# Editing a nanobody against a YdhG-like domain protein

A binder at this site on the YdhG-like domain-containing protein from Eubacteriales must cover tryptophan and methionine side chains while satisfying nearby histidines, amides and lysines, which are costly to bury without polar partners.

Target sequence: MEKLRGLILDCSPDITEKISWGMATFVLNGNLVHFSSQKRHLGFHPTPSAIKAFADQLGEYSYSKGTVQFPYDKPMPYDPIRKMVLFRVEEQQKK

Starting nanobody: QVQLVESGGGSVQAGGSLRLSCAASGSTSSFSFLGWFRQAPGKEREGVAALLRGLDETYYANSVKGRFTVSLDNAKNTVYLQMNSLKPEDTALYYCAAIPKDDDLSFEESGYSYWGQGTQVTVSA

The predicted pose of the binder on its target:
Amino acid sequence: MEKLRGLILDCSPDITEKISWGMATFVLNGNLVHFSSQKRHLGFHPTPSAIKAFADQLGEYSYSKGTVQFPYDKPMPYDPIRKMVLFRVEEQQKK
Amino acid sequence: QVQLVESGGGSVQAGGSLRLSCAASGSTSSFSFLGWFRQAPGKEREGVAALLRGLDETYYANSVKGRFTVSLDNAKNTVYLQMNSLKPEDTALYYCAAIPKDDDLSFEESGYSYWGQGTQVTVSA
């Protein structure tokens, strides 16, 4: 969790952090991404646009329109997460 | 068309339990995210608990984590909020709210398009 938090914050100096719905919530011109500690996985919420853009890289994970699940018993996919956050940063900067 | 109807509110003493129900009429495919909110007198409405239907994920405000449990009965189109170990500060009007299936996922109040009328929960010391 601490490494993931640091990875997200490093994607832009303009990202701030808060707690929303008991989740780590990252903000840049509005909500950027969230992550939640579920019982057996990390829930990552990068919004539907990021899921759609990266769907071809999410094939081994369970995901919905706006959420992807990263099991704790597998290595955390930091590089795909970073790419999705950078994608979201770019979207929020265009607002 | 989707309508949300809350029930199960009432008065209970501190330490007690209540179970709220949020019955959805219309197509269940109209939801991707269901949340419970509450508003105490003179305060802003706040998110309490929510679930994400497609992935069976649940979310809780820190003030209720460990005491409240949200769940879904797909056959009845009903979301429940089991509230245990209730405290006077849990006194509020409780609303359920939903996001349409095809809209962006949101953890903000403004992202919810469908709201119930609320059910009152009162917890006495």

All structures and outcomes described here come from computation, not laboratory measurement. Numbering is sequential along each chain and follows no antibody scheme. Edited residues always belong to the binder, and each step is compared with the parent, the best design so far, which changes only where stated.

## Step 1: p.Thr58Met and p.Phe107Tyr

In CDR2, the Thr58 backbone hydrogen-bonds to target Gln38. In CDR3, Phe107 lies against target Trp21, Met23, His34 and His45, its backbone bonding to Trp21. The variant is predicted to bind more weakly. No reliable pose emerges to explain why.

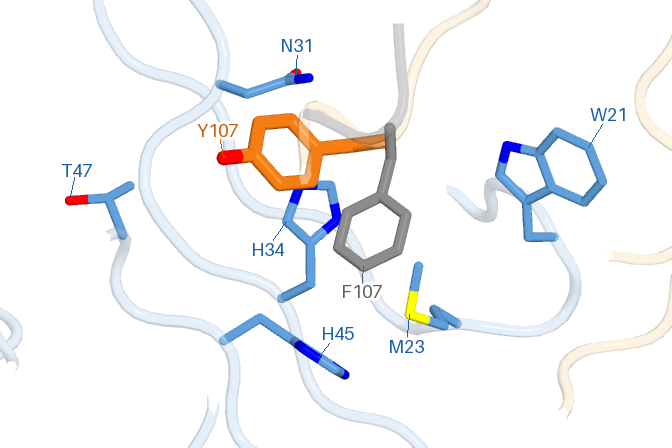
Edit p.Phe107Tyr, with the old side chain gray, the new one orange, and target residues including Trp21, Met23, His34 and His45 blue. Throughout, dashed lines are the polar contacts of just the one model drawn; the discussion ignores those that don't recur across predictions.

## Step 2: p.Leu55Met and p.Tyr112Phe

Leu55 (CDR2) rests on target Ser62, Tyr63, Ser64, Thr67 and Gln69, while Tyr112 (CDR3) grazes target Trp21. Predicted binding is greatly improved, and both edits are kept. Met55 retains these contacts except Ser62, and binder Phe112 and Tyr59 now pack against target Trp21. Better burial of the indole may outweigh the polar bonds lost elsewhere, although neither edit is isolated.

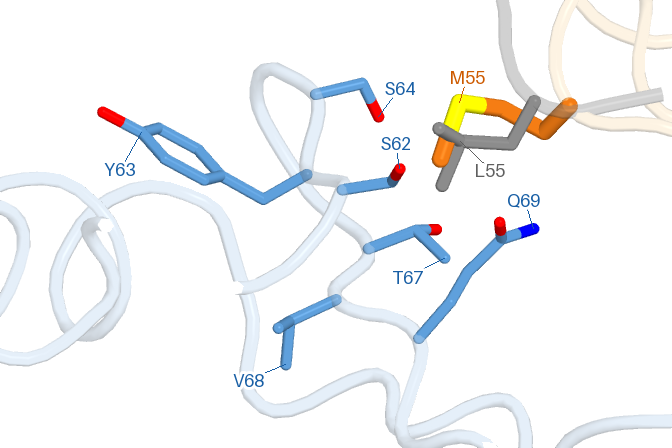
Edit p.Leu55Met beside target Tyr63, Ser64, Thr67 and Gln69.

## Step 3: p.Met55Asn and p.Thr58Tyr

Met55 covers target Tyr63, Ser64, Thr67 and Gln69, and Thr58 bonds to target Gln38. This pair is predicted to be deleterious. Both positions keep their backbone hydrogen bonds, but Asn55 loses the packing, probably because it is shorter and more polar.

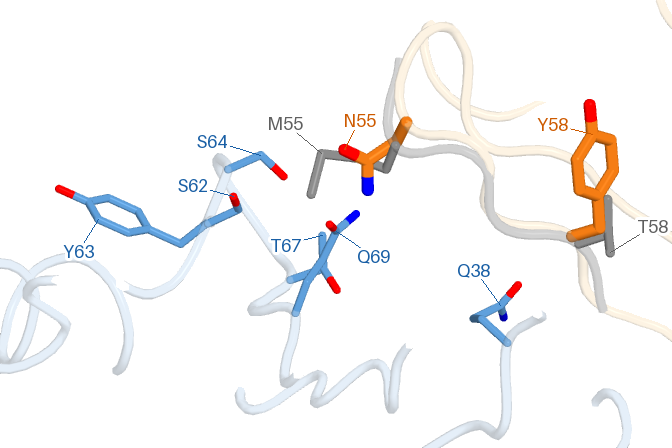
Edits p.Met55Asn and p.Thr58Tyr with target Gln38, Tyr63, Thr67 and Gln69.

## Step 4: p.Asp103Asn and p.Phe107Tyr

Asp103 (CDR3) brushes target Lys65, and Phe107 sits between the target's Trp21, Met23 and histidines. Predicted binding is reduced. Asn103 makes no lasting contact, and Tyr107 loses target His45. The added hydroxyl may fit poorly here, though the lost charge could also matter.

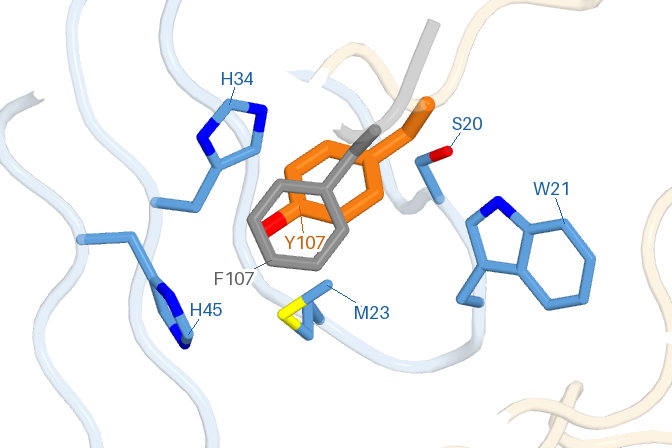
Edit p.Phe107Tyr among target Trp21, Met23, His34 and His45.

## Step 5: p.Arg53Leu and p.Gly54Asp

Neither CDR2 residue touches the target consistently. The edited nanobody is predicted to bind more tightly and becomes the parent. Leu53 makes no steady contact and Asp54 only skims target Ser64, so the benefit may be indirect, through loop shape or charge. Binder Met55, Tyr59 and Glu108 regain interactions with target Ser62, His45 and Lys18, respectively, while hydrogen bonds to target Gly22 disappear.

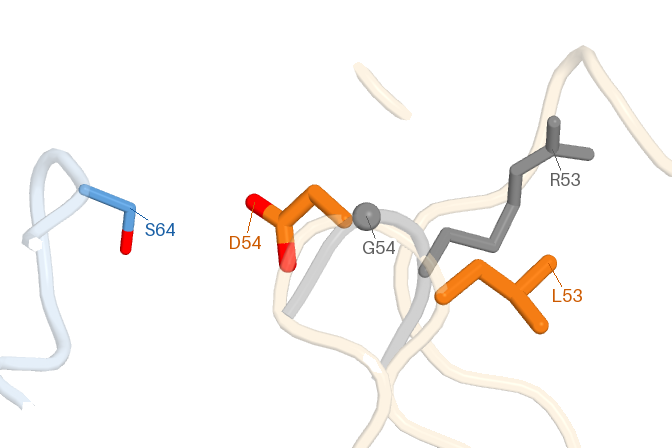
Edits p.Arg53Leu and p.Gly54Asp with target Ser64.

## Step 6: p.Glu57Ser and p.Glu108Thr

Glu57 (CDR2) packs against target Gln38 and His41 and hydrogen-bonds to His41 and Gln69. Glu108 (CDR3) forms a salt bridge with target Lys18 and a hydrogen bond with target Asn31. Predicted binding is sharply reduced. Ser57 still bonds to His41 but loses Gln69, and Thr108 retains only a glancing contact with Asn31. Both replacements probably lack the necessary reach or charge.

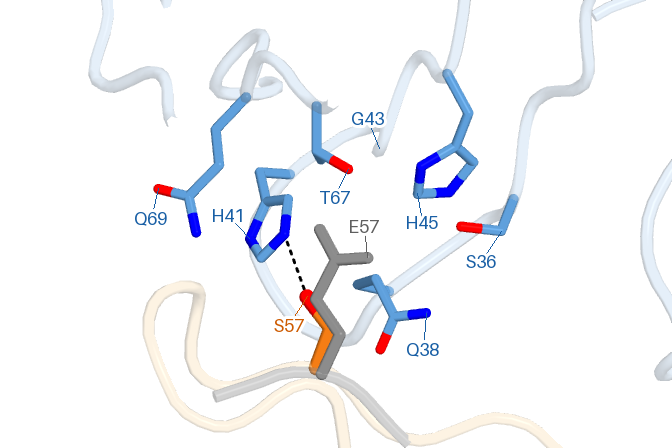
Edit p.Glu57Ser near target Gln38, His41 and Gln69.

## Step 7: p.Phe33Leu and p.Asp103Ser

Phe33 (CDR1) lightly touches target Trp21, and Asp103 has no stable partner in this parent. The combination is predicted to be roughly neutral. Neither new residue engages the target, consistent with peripheral positions, although contacts shift elsewhere.

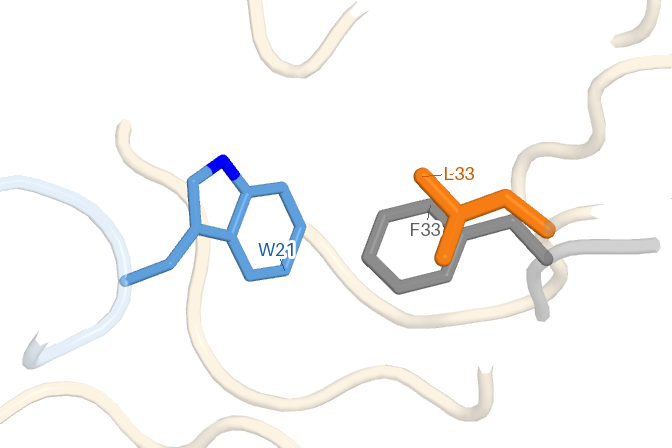
Edit p.Phe33Leu with target Trp21.

## Step 8: p.Ser30Arg and p.Phe33Leu

Ser30 (CDR1) lies outside the contact surface, and Phe33 at its edge by target Trp21. Predicted binding is essentially unchanged. Arg30 and Leu33 make no persistent contacts, so the added charge apparently finds no partner.

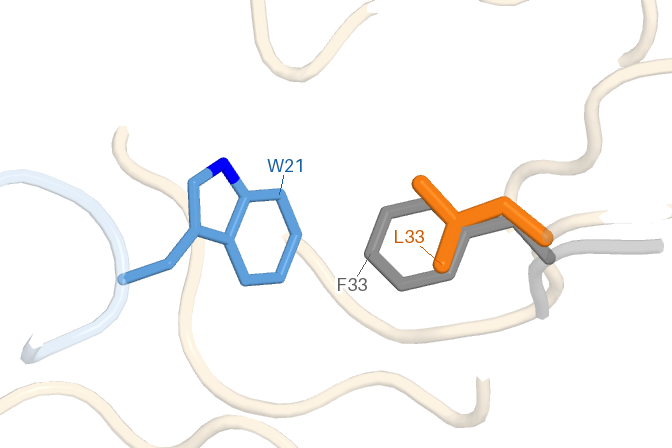
Target Trp21 and the binder edit p.Phe33Leu.

## Step 9: p.Leu105Gln and p.Glu108Ser

Leu105 (CDR3) grazes target His45 and Thr67, while Glu108 engages target Lys18 and Asn31. The variant is predicted to bind much worse. Gln105 gains a hydrogen bond to Thr67, but Ser108 loses both partners. Together with step 6, this suggests a need for glutamate at 108, without isolating it.

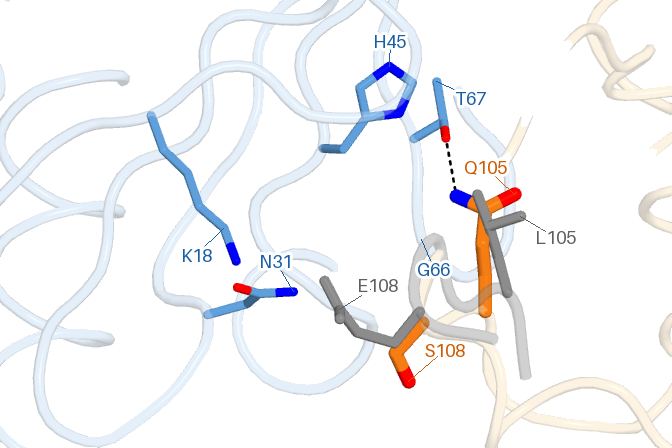
Edits p.Leu105Gln and p.Glu108Ser with target Lys18, Asn31, His45 and Thr67.

## Step 10: p.Leu52Gln and p.Asp54Glu

In CDR2, Leu52 leans on target Thr67 and Asp54 just reaches target Ser64. The edits are predicted to be about neutral. Gln52 hydrogen-bonds to Thr67, and Glu54 packs against Ser64. These gains may be offset elsewhere, as binder Tyr59 loses its bond to target His45 and binder Asp104 its salt bridge to target Lys65.

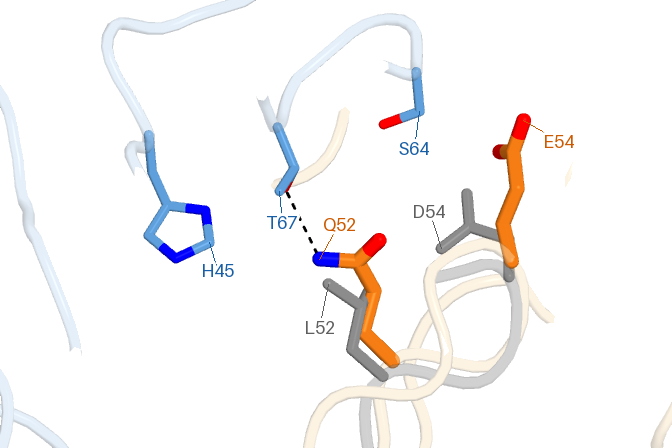
Edits p.Leu52Gln and p.Asp54Glu with target His45, Ser64 and Thr67.

## Step 11: p.Tyr59Phe and p.Phe107Trp

Tyr59 (CDR2) contacts target Trp21, Met23 and Ser36 and hydrogen-bonds to target His45, sharing much of this surface with Phe107. Predicted binding stays about the same. Phe59 trades the hydrogen bond for packing, while Trp107 keeps the old contacts and adds a hydrogen bond to target His34. Either both rings are tolerated or their effects cancel.

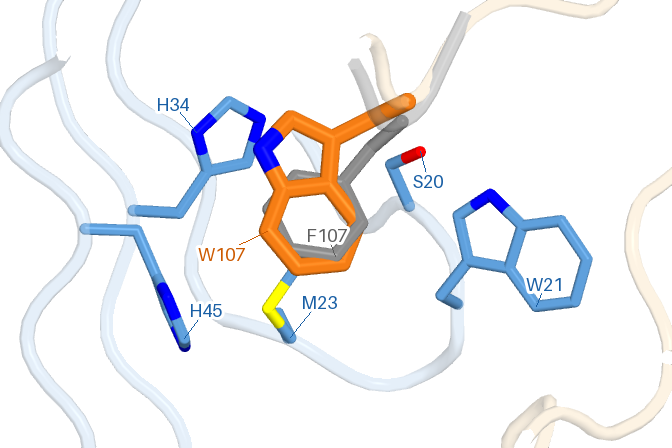
Edit p.Phe107Trp among target Trp21, Met23, His34 and His45.

## Step 12: p.Ser106Asp and p.Phe107Tyr

Ser106 (CDR3) has no regular target contact, whereas Phe107 occupies the patch around target Trp21. The design is predicted to bind worse. Asp106 remains unengaged and Tyr107 preserves the phenylalanine's contacts, so these do not explain the result. Nearby, binder Tyr59 and Glu108 lose some packing.

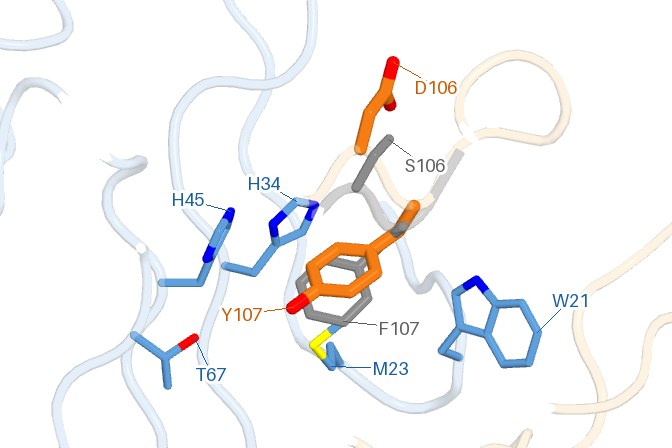
Edits p.Ser106Asp and p.Phe107Tyr with target Trp21, Met23, His34 and His45.

## Step 13: p.Asp102Ser and p.Phe107Glu

Asp102 (CDR3) brushes target Lys65, and Phe107 covers target Trp21, Met23, His34 and His45. The pair is predicted to be strongly deleterious. Ser102 has no steady contact. Glu107 leaves the methionine and histidines for target Lys18 and Asn31, and binder Glu108 loses Asn31. The new salt bridge probably cannot replace aromatic packing.

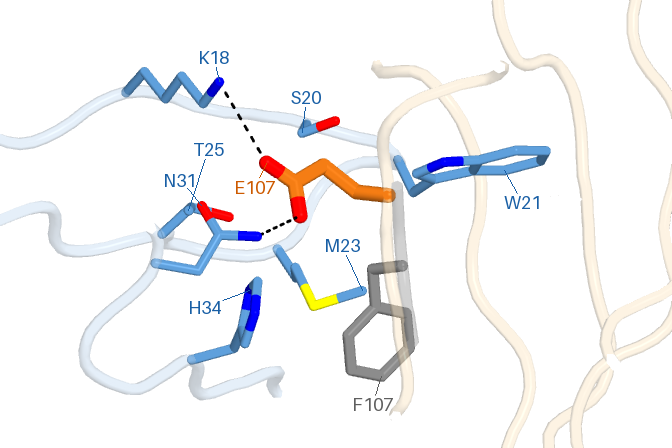
Edit p.Phe107Glu with target Lys18, Trp21, Met23, Asn31 and His34.

## Step 14: p.Met55Leu and p.Pro100Ala

Met55 spans target Ser62, Tyr63, Ser64, Thr67 and Gln69, while Pro100 (CDR3) makes no sustained contact. The variant is predicted to bind far more weakly. Leu55 misses Ser62 and Tyr63, and Ala100 gains nothing. Methionine's reach may matter, or proline may brace CDR3.

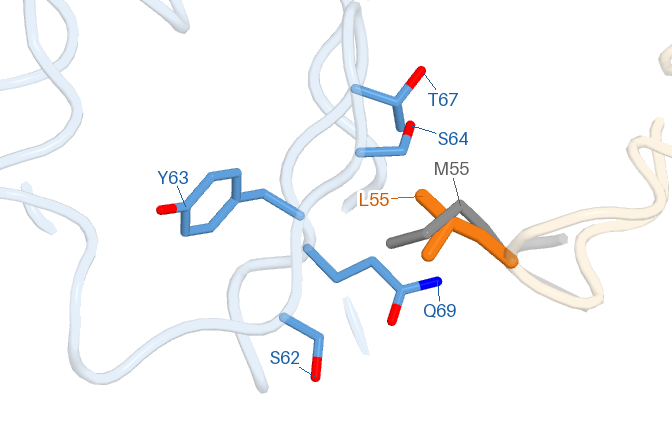
Edit p.Met55Leu beside target Ser62, Tyr63, Ser64, Thr67 and Gln69.

## Step 15: p.Ala50Lys and p.Phe107Tyr

Ala50 (CDR2) and Phe107 both press against target Trp21. Predicted binding is greatly reduced. Lys50 still touches the indole, but Tyr107 leaves it and hydrogen-bonds to target His45 and Thr67, while binder Glu108 loses its polar bonds. Because Tyr107 keeps target Trp21 in steps 4 and 12, crowding by lysine is a plausible cause.

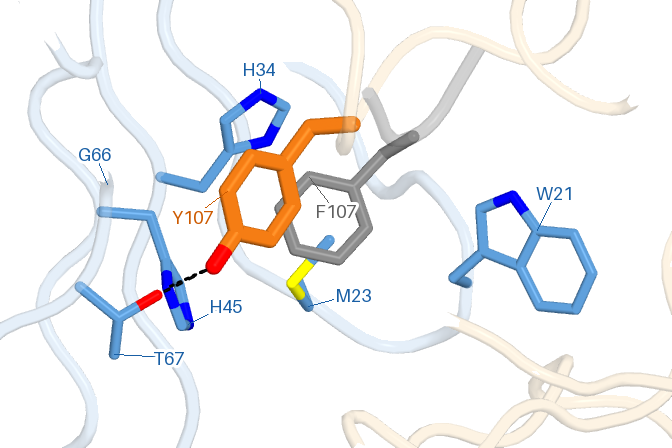
Edit p.Phe107Tyr with target Trp21, His34, His45 and Thr67.

## Step 16: p.Phe33Leu and p.Ser106Asp

Phe33 skims target Trp21, and Ser106 lacks a steady partner. The combination is predicted to be beneficial, and both edits are kept. Neither new residue holds a target contact, but binder Tyr60 gains backbone-to-backbone hydrogen bonds with target Trp21 and Gly22. These also appear in step 13, and neither edit improves predicted binding in its earlier pairings, so the cause remains uncertain.

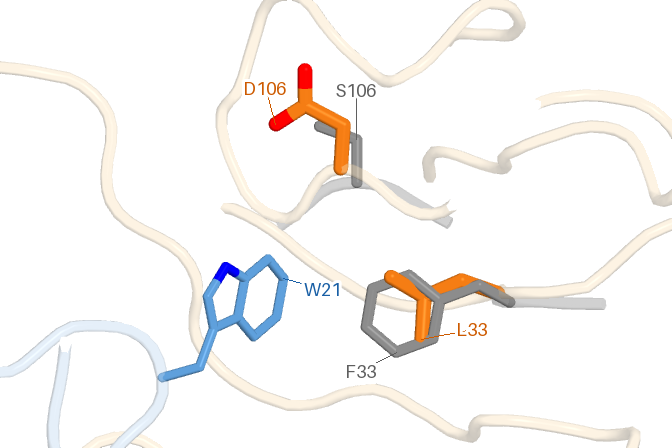
Edits p.Phe33Leu and p.Ser106Asp with target Trp21.

## The resulting design

Step 16 gives the best design, which has a confidently modelled interface and is predicted to bind far better than the start. It carries p.Phe33Leu, p.Arg53Leu, p.Gly54Asp, p.Leu55Met, p.Ser106Asp and p.Tyr112Phe.

Final nanobody: QVQLVESGGGSVQAGGSLRLSCAASGSTSSFSLLGWFRQAPGKEREGVAALLLDMDETYYANSVKGRFTVSLDNAKNTVYLQMNSLKPEDTALYYCAAIPKDDDLDFEESGFSYWGQGTQVTVSA

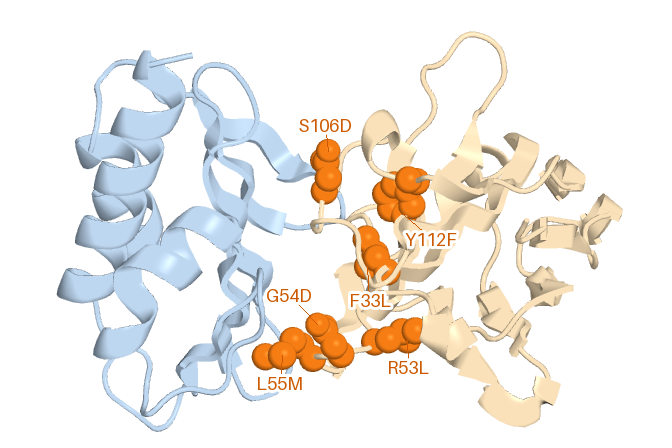
The final complex, with the target pale blue, the binder pale orange and side chains that differ from the start as orange spheres.

## What the predictions favor

The predictions favor a nonpolar enclosure for target Trp21, built from binder Phe37, Ala50, Phe107 and Phe112. Binder positions 59 and 107 suit aromatic rings, with Phe59 and Trp107 tolerated together, and position 55 suits a long, flexible methionine. Around this core, binder Glu57 reaches target His41 and Gln69, binder Glu108 reaches target Lys18 and Asn31, and binder Asp104 pairs with target Lys65. Binder Thr58 and Tyr60 contribute through their backbones.

Since the edits come in pairs, single-position preferences are inferences. With that limit, the predictions argue against tyrosine or glutamate at binder position 107, lysine at 50, shorter side chains at 55, 57 or 108, and possibly the loss of Pro100.